# Substitutions in a minibinder against a PLAT domain-containing protein

The surface this binder covers is a patch of strands and neighboring loops, where charged side chains mix with nonpolar ones. It belongs to a PLAT domain-containing protein from Candidatus Bathyarchaeota archaeon. The binder, an 86-residue minibinder, meets it mainly through its second and third helices.

Target sequence, possibly one domain of the protein: MKTMVFNVVKVVRVEPGAELDGTVYDQWLHIEYDGCKASIFDQMMIAPEHASGELHELKISVMATSVEPANGQASGISGNRFTGKIVAVRESDGLFDHLLDIHGLRIHLVDTKQHPVGEYLAVKGRLDLNDIQSPSPNTWTTV

Starting binder: PPDLSWAAGVTTPRQSLALLDRLEELGRDDDEDNRALRAKVLKGIELTDEWAAEHGPDAENEVTDDFIEMVVLTHYEPVSAIRARQ

Predicted structure:
């Protein structure tokens, strides 16, 4: 059983992807968090169309095409390139699930190689949506 | 390194469409999964054509890592699914 972390983000726009005869088969969530922007691929169409403009909680992983030590310790996103710090690592079934912190966005990077906590990585890839939920009402909010 | 096995043997979007057309000729294209795969492959062709139009007629011979990543990342799973149906 794999436990993933939620990120609180603003979903700015939901953009249709692949389409045939009026049916959309995947989509992109364009998000904002802490002054940063990112695009998350929703391969399974699990985000509702009305998510646009609202806060949501997202579980995010990266489908990486390259993973290398970063040239510095600045975190950020530029297109399909991400630099972040490993803040946790878990082993399961011979794989290592890393929690990569990119300027406050925490995404999961699964690799056959273990990267030590505290290491900065430069990753090229696609951010994938693994789960989305509406932000829970604050039960402590008075009426 | 990350698990990149999904990238091995990636065909171009046009090659993937040809495989889907072949499956249609063999009568194996009659479900929603095949329509979804075709939609994703057609999107890959669109992205490739848009990239080529921006970068000139020789762009396909000068494919960069960024372009390969963009096409592979948007096209990979349809390729795997098409190959599994052969």
């Amino acid at each position: 059983m794999k436990t993933m972390v939620f990120n609180v983000v603003k979903v700015v726009r939901v953009e249709p992807g692949a389409e045939l005869d009026g049916t959309v088969y995947d989509q992109w969530l364009h998000i904002e968090y802490d002054g940063c922007k990112a695009s998350i691929f929703d391969q399974m169409m699990i985000a509702p169309e009305h998510a646009s403009g609202e806060l949501h909680e997202l579980k995010i992983s990266v489908m990486a095409t390259s993973v290398e030590p970063a040239n510095g310790q600045a975190s950020g996103i530029s297109g399909n390139r991400f630099t972040g710090k490993i803040v946790a690592v878990r082993e399961s079934d011979g794989l290592f699930d890393h929690l990569l912190d990119i300027h406050g966005l925490r995404i999961h990077l699964v690799d056959t190689k273990q990267h030590p906590v505290g290491e900065y990585l430069a990753v090229k890839g696609r951010l994938d949506l693994n789960d989305i939920q509406s932000p829970s009402p604050n039960t402590w909010t008075t009426v | 390194p990350p698990d990149l096995s999904w990238a091995a043997g990636v065909t171009t979007p046009r090659q993937s469409l040809a495989l889907l057309d072949r499956l249609e000729e063999l009568g194996r294209d009659d479900d929603e999964d095949n329509r979804a795969l075709r939609a994703k492959v057609l999107k890959g062709i669109e992205l490739t054509d848009e990239w080529a139009a921006e970068h000139g007629p020789d762009a396909e011979n000068e494919v960069t890592d960024d372009f390969i990543e963009m096409v592979v990342l948007t096209h990979y799973e349809p390729v795997s699914a098409i190959r599994a149906r052969q």

All structures and outcomes here are computed, and none comes from an assay. Each round makes substitutions in the working design, meaning the best so far, and is judged against it.

## Round 1: A36P+E69R

Binder A36, in helix 2, rests on target Y25. Binder E69, in helix 3, hydrogen-bonds to target T65 and N80 and touches K124. What is the predicted effect of A36P+E69R on binding?

Negative, and strongly so. No reliable bound arrangement emerges, and the starting design stays. Proline may distort the helix, and arginine may repel target K124, but their effects cannot be separated.

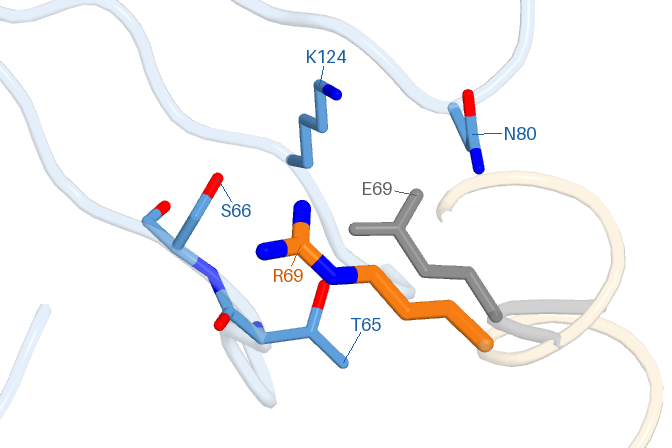
E69R laid onto the earlier pose, with the old side chain gray, the new one orange, and target T65, S66, N80 and K124 blue. Each close-up shows one of several predicted models, with close polar atoms joined by dashes; the text counts only contacts that most of the models share.

## Round 2: D49E+V63E

Neither binder D49 in helix 2 nor V63 in helix 3 keeps contact with the target. Does predicted binding rise after D49E+V63E?

Yes, it rises, and this becomes the working design. The new glutamates make no lasting contacts either, but the binder shifts. Its E62 gains a salt bridge to target R81, and its D66 a backbone hydrogen bond with target N80, while some packing on target K124 and G125 is lost. The benefit is probably indirect.

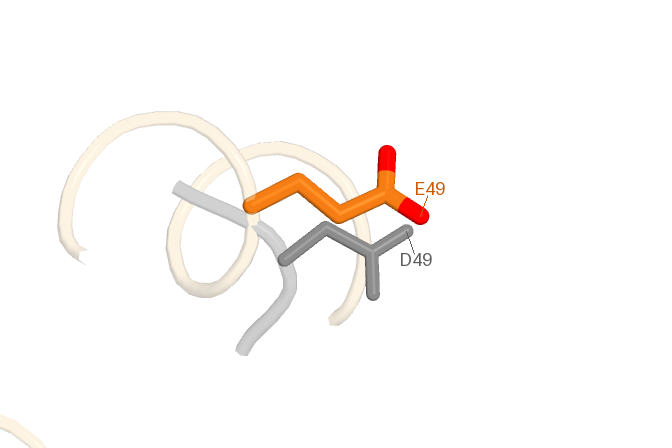
D49E, with no target residue near enough to draw.

## Round 3: L4A+K43Y

Binder L4, in a loop, now has no persistent target contact, while binder K43 in helix 2 lies against target G17 and A18. How does predicted affinity change with L4A+K43Y?

It falls sharply, and the pair is dropped. The binder cannot be placed with confidence. A rigid ring may fit this target loop less well than flexible lysine, though losing binder L4 could also matter.

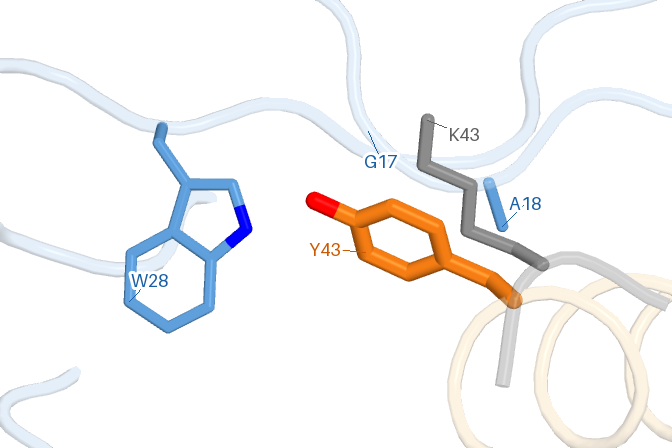
K43Y with target G17, A18 and W28.

## Round 4: E32D+A39R

In helix 2, binder E32 hydrogen-bonds to target Y25, and binder A39 nestles among target A18, E19, L20 and Y25. Is the E32D+A39R variant's predicted binding stronger or weaker?

Much weaker, so the working design stands. With no dependable pose, new contacts are unknown. Arginine plausibly overfills the space that alanine's methyl group occupies, and the shorter aspartate might not reach target Y25.

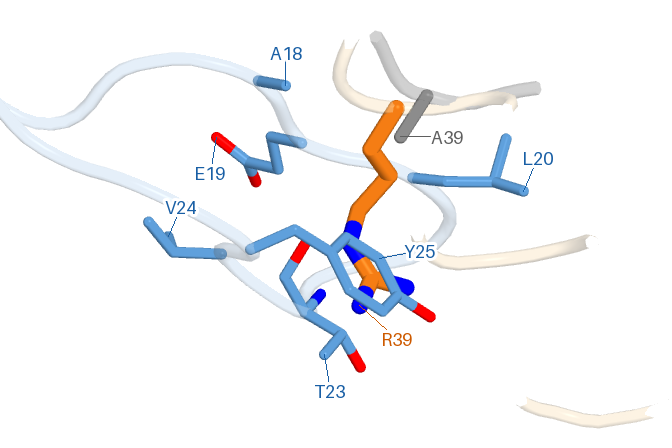
A39R laid onto the earlier pose, among target A18, E19, L20, T23, V24 and Y25.

## Round 5: A39L+L73Y

Binder A39 sits against target A18, E19, L20 and Y25. Binder L73, in helix 3, contacts target M63, T65 and R126, with a backbone hydrogen bond to the last. What effect is A39L+L73Y predicted to have on binding?

A large negative one, and neither substitution is kept. No convincing complex forms in the model. Both side chains grow, which suggests crowding at one or both sites.

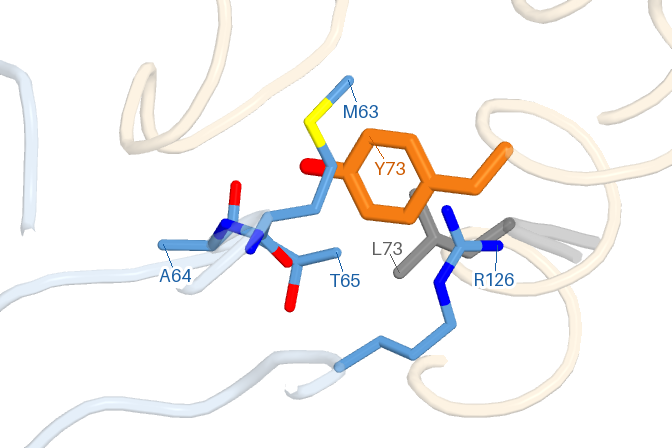
L73Y with target M63, A64, T65 and R126.

## Round 6: N34S+R83L

Binder N34 in helix 2 and R83 in helix 3 have no regular partners on the target. Is binding expected to rise after N34S+R83L?

Yes, it rises, and both are carried forward. Neither new residue engages the target. Elsewhere, binder T74 gains a hydrogen bond to target R126, while some contacts with target A18, L20 and N80 lapse. A subtle adjustment of the helices is possible, but the contacts offer no clear explanation.

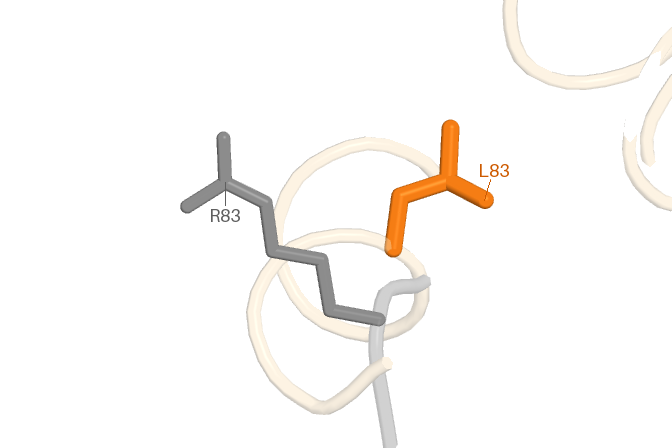
R83L, with no target residue within drawing range.

## Round 7: A39E+E62W

Binder A39 now touches target A18, E19 and Y25, and binder E62 in helix 3 forms a salt bridge with target R81. What happens to predicted affinity with A39E+E62W?

It falls steeply, and the variant is set aside. Its placement on the target is uncertain. Glutamate likely brings unwelcome bulk and charge to an acidic target loop, and tryptophan cannot keep the salt bridge.

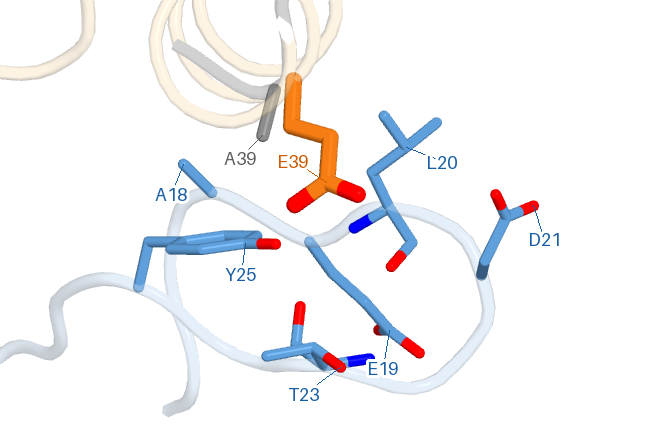
A39E laid onto the earlier pose, beside target A18, E19, L20, D21, T23 and Y25.

## Round 8: A36T+A39E

Binder A36 and A39, a helical turn apart, share target Y25, and the latter also meets target A18 and E19. Does A36T+A39E make modelled binding stronger or weaker?

Far weaker, leaving the working design unchanged. Again there is no trustworthy pose. Seeing this with different partners casts suspicion on A39E, although threonine, which favors helices less than alanine does, may contribute.

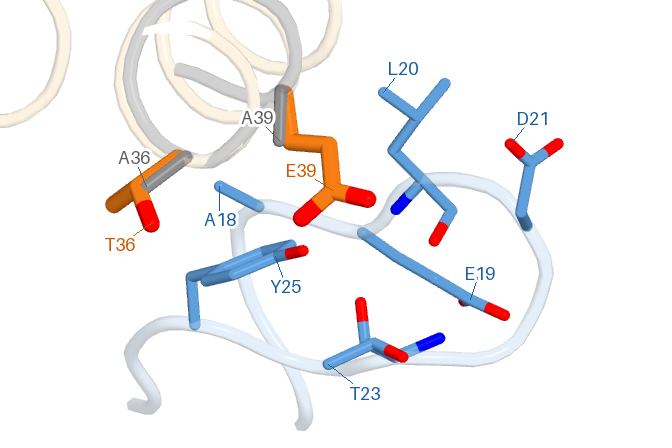
A36T+A39E laid onto the earlier pose, with target A18, E19, L20, D21, T23 and Y25.

## Round 9: P2K+L73W

Binder P2, in a loop, has no stable target contact at this stage, and binder L73 lies on target M63 and R126. How does P2K+L73W affect predicted binding?

Negatively, by a wide margin, and it is discarded. Binder K2 finds no partner. The tryptophan touches target M63 and T65 and makes a backbone hydrogen bond with R126, but no longer packs against that arginine, which also loses its bond to binder T74. Together with L73Y, this suggests that large aromatics suit the site poorly.

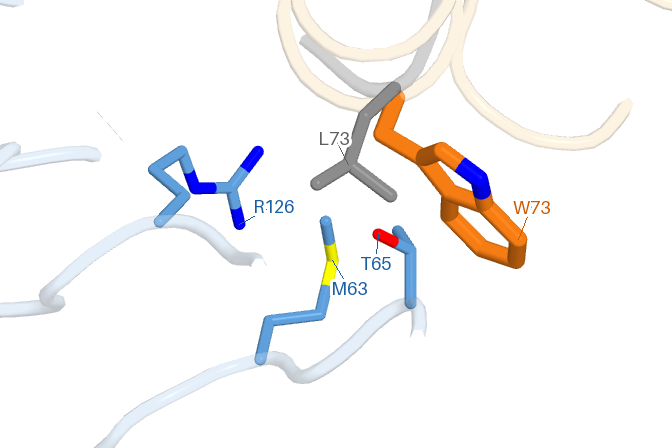
L73W with target M63, T65 and R126.

## Round 10: L42N+E62Y

Binder L42 in helix 2 grazes target L20, and binder E62 pairs with target R81. Does computed binding rise after L42N+E62Y?

No, it falls a long way, so the working design stays. The asparagine still grazes target L20, but the tyrosine makes no lasting contact, and helix 3 loses packing on target T65 and M63. The missing salt bridge is a likely cause, though asparagine could also destabilize helix 2.

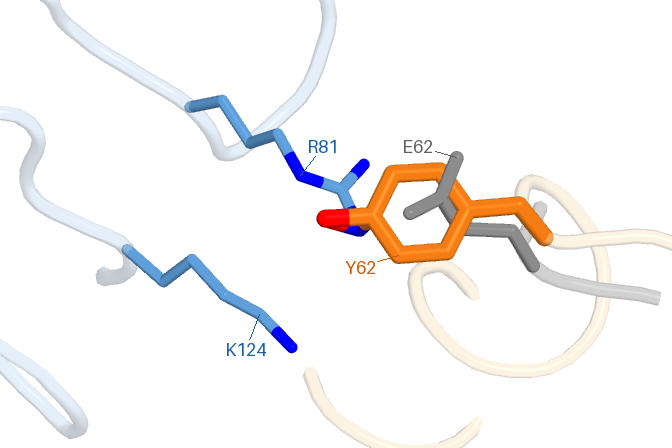
E62Y with target R81 and K124.

## Round 11: E62S+E69N

Binder E62 and E69 form salt bridges with target R81 and K124 respectively, and E69 also hydrogen-bonds to target T65. How does predicted affinity respond to E62S+E69N?

It falls greatly, and both are dropped. The serine only brushes target R81, and the asparagine merely rests on target T65. These shorter, neutral side chains cannot form salt bridges, which supports the inference that this basic patch favors acidic partners.

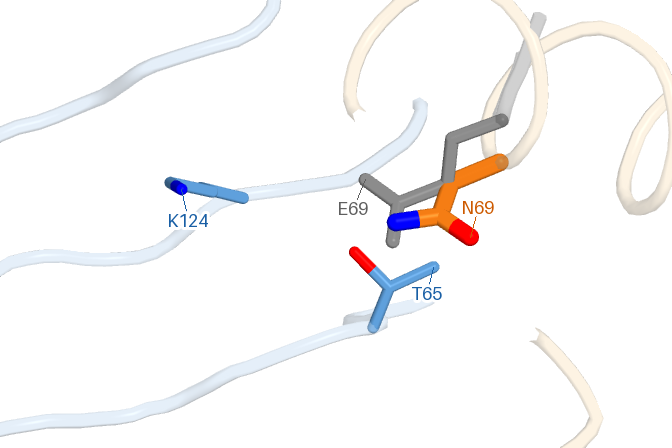
E69N with target T65 and K124.

## Round 12: A36V+M70I

Binder A36 touches target Y25, and binder M70 in helix 3 lies against target N80 and R126. Is predicted binding stronger or weaker with A36V+M70I?

Weaker, so neither is retained. Valine keeps the contact with target Y25, and isoleucine adds target G125 to methionine's partners, while binder E62 loses packing on target R81. Both new residues branch at the beta carbon, which may strain their helices, but the contacts alone explain little.

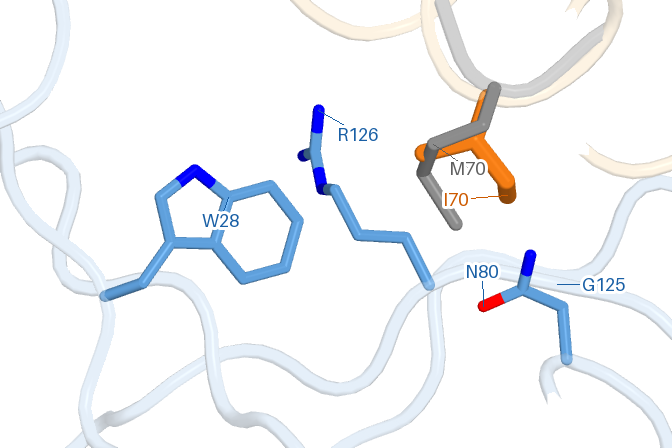
M70I with target W28, N80, G125 and R126.

## Round 13: S16L+I45R

Binder S16 in helix 1 and I45 in helix 2 make no sustained contact with the target. What is the predicted effect of S16L+I45R on binding?

Strongly positive, and this becomes the working design. The new side chains also stay off the interface. Binder P2, A39 and K40 gain packing on target M63, L20 and A18 respectively, while binder E32 leaves target Y25 and binder M70 leaves target R126. Leucine favors helices more than serine does and might steady the fold, but neither substitution is tested alone.

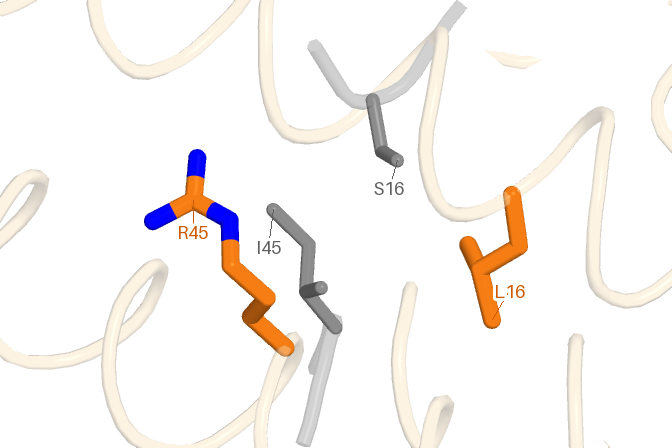
S16L+I45R, with the old binder laid onto the new pose and no target residue close enough to draw.

## Round 14: A36W+R38L

In helix 2, binder A36 rests on target Y25 and binder R38 skims target L20. Does predicted binding rise after A36W+R38L?

No, it stays about flat, and the working design is kept. Tryptophan reaches target Y25 and Q43, and leucine settles on target L20. However, binder A39 loses target L20, and binder D66 loses its salt bridge to target K124. Gains and losses may cancel. Binder position 36 evidently has room for a large residue, so size alone is unlikely to explain the earlier results there.

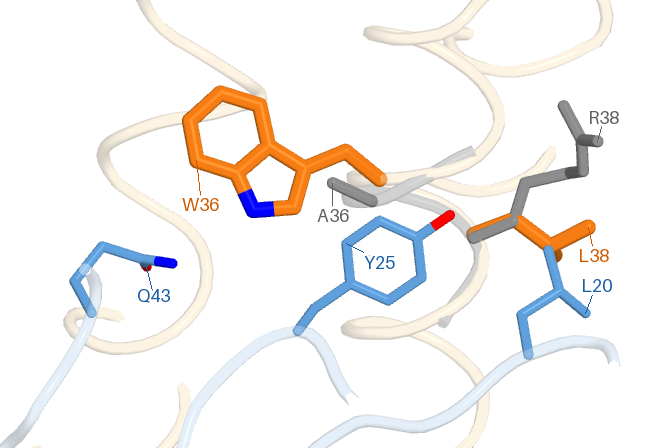
A36W+R38L with target L20, Y25 and Q43.

## Round 15: N61D+E77D

Binder N61 is a loop residue without a consistent target partner. Binder E77 in helix 3 touches target Q43 and forms a salt bridge with target R126, close to the like charge of target D128. How does predicted affinity change with N61D+E77D?

It holds roughly steady, and the pair is not adopted. Binder D61 stays unengaged, while binder D77 retains both target Q43 and the salt bridge. Either acid appears long enough here.

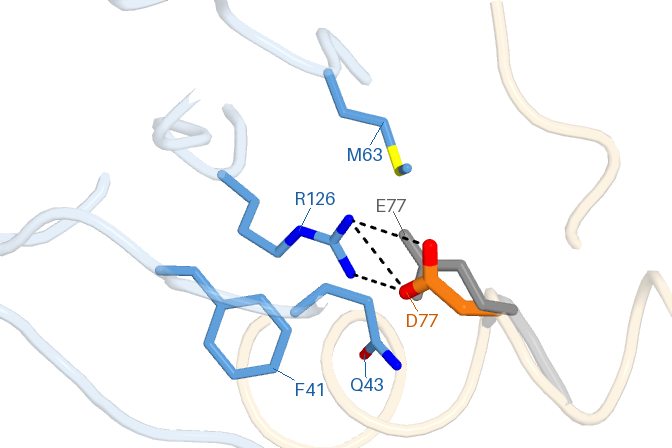
E77D with target F41, Q43, M63 and R126.

## Round 16: R35K+K43M

Binder R35 in helix 2 lies on target L20 and forms a salt bridge with target D21. Binder K43 contacts target G17 and A18. Is the R35K+K43M variant's expected binding stronger or weaker?

Neither; it is about equal, and the working design remains. The new lysine touches target Y25 instead, giving up the salt bridge, and methionine keeps target G17 and A18. That bridge seems dispensable, and a flexible chain may matter more than charge at binder position 43.

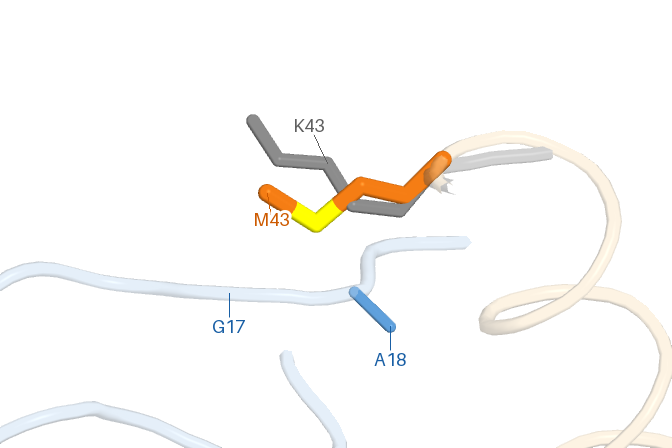
K43M with target G17 and A18.

## Round 17: A39K+L42N

Binder A39 is surrounded by target A18, E19, L20 and Y25, while binder L42 lightly brushes target E19 and L20. What is the computed effect of A39K+L42N on binding?

Negative, so the variant is dropped. Lysine keeps only target L20 and Y25, asparagine makes no regular contact, and binder A36 and K40 lose packing on target Y25 and A18 respectively. Even with a charge that complements this acidic loop, a long side chain may prop helix 2 away.

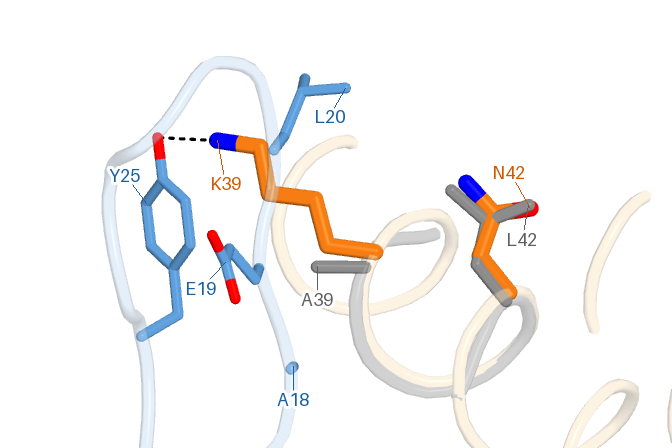
A39K+L42N with target A18, E19, L20 and Y25.

## Round 18: K40R+Y76D

Binder K40 in helix 2 touches target A18, forms a salt bridge with target D26 and hydrogen-bonds to target Q43. Binder Y76 in helix 3 lies on target M63. Does predicted binding rise after K40R+Y76D?

No, it falls, and neither is kept. Arginine preserves the salt bridge and trades the bond to target Q43 for one to the backbone of target Y25. Aspartate scarcely reaches target M63. Losing aromatic packing on that methionine is a plausible cost, though arginine may share the blame.

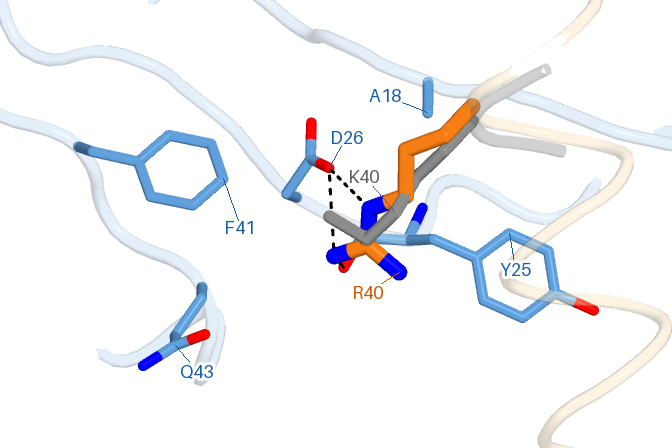
K40R with target A18, Y25, D26, F41 and Q43.

## The resulting design

The best design overall comes from round 13 and carries S16L+N34S+I45R+D49E+V63E+R83L. It is predicted to bind far better than the start, with a confidently modelled interface.

Final binder: PPDLSWAAGVTTPRQLLALLDRLEELGRDDDEDSRALRAKVLKGRELTEEWAAEHGPDAENEETDDFIEMVVLTHYEPVSAILARQ

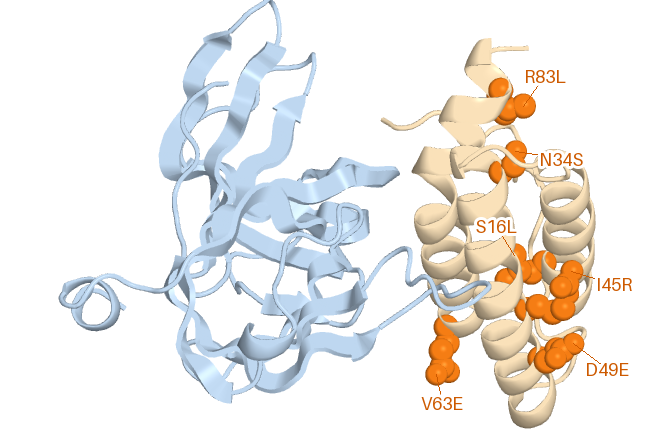
The final complex, with the target pale blue, the binder pale orange and side chains that differ from the start as orange spheres.

## What this target wants from a binder

Along binder helix 2, the predictions favor a close fit to the target's loops. Alanine at binder position 39 tucks among target A18, E19, L20 and Y25, while binder K40 pairs with target D26. Binder positions 35, 36, 38 and 43 tolerate some variation.

Along helix 3, they favor acids facing the target's basic residues: binder E62, D66 and E69 for target R81 and K124, and either acid at binder position 77 for target R126. Binder M70, L73 and Y76 supply nonpolar packing. Every retained substitution lies outside steady contact with the target, so positions that may support these helices are worth exploring.

Because substitutions come in pairs, warnings about single positions are inferences. Still, the predictions favor avoiding larger side chains at binder position 39, aromatics at 43 and 73, loss of the acids at 62 and 69, aspartate at 76, and residues that suit helices poorly at 36, 42 and 70.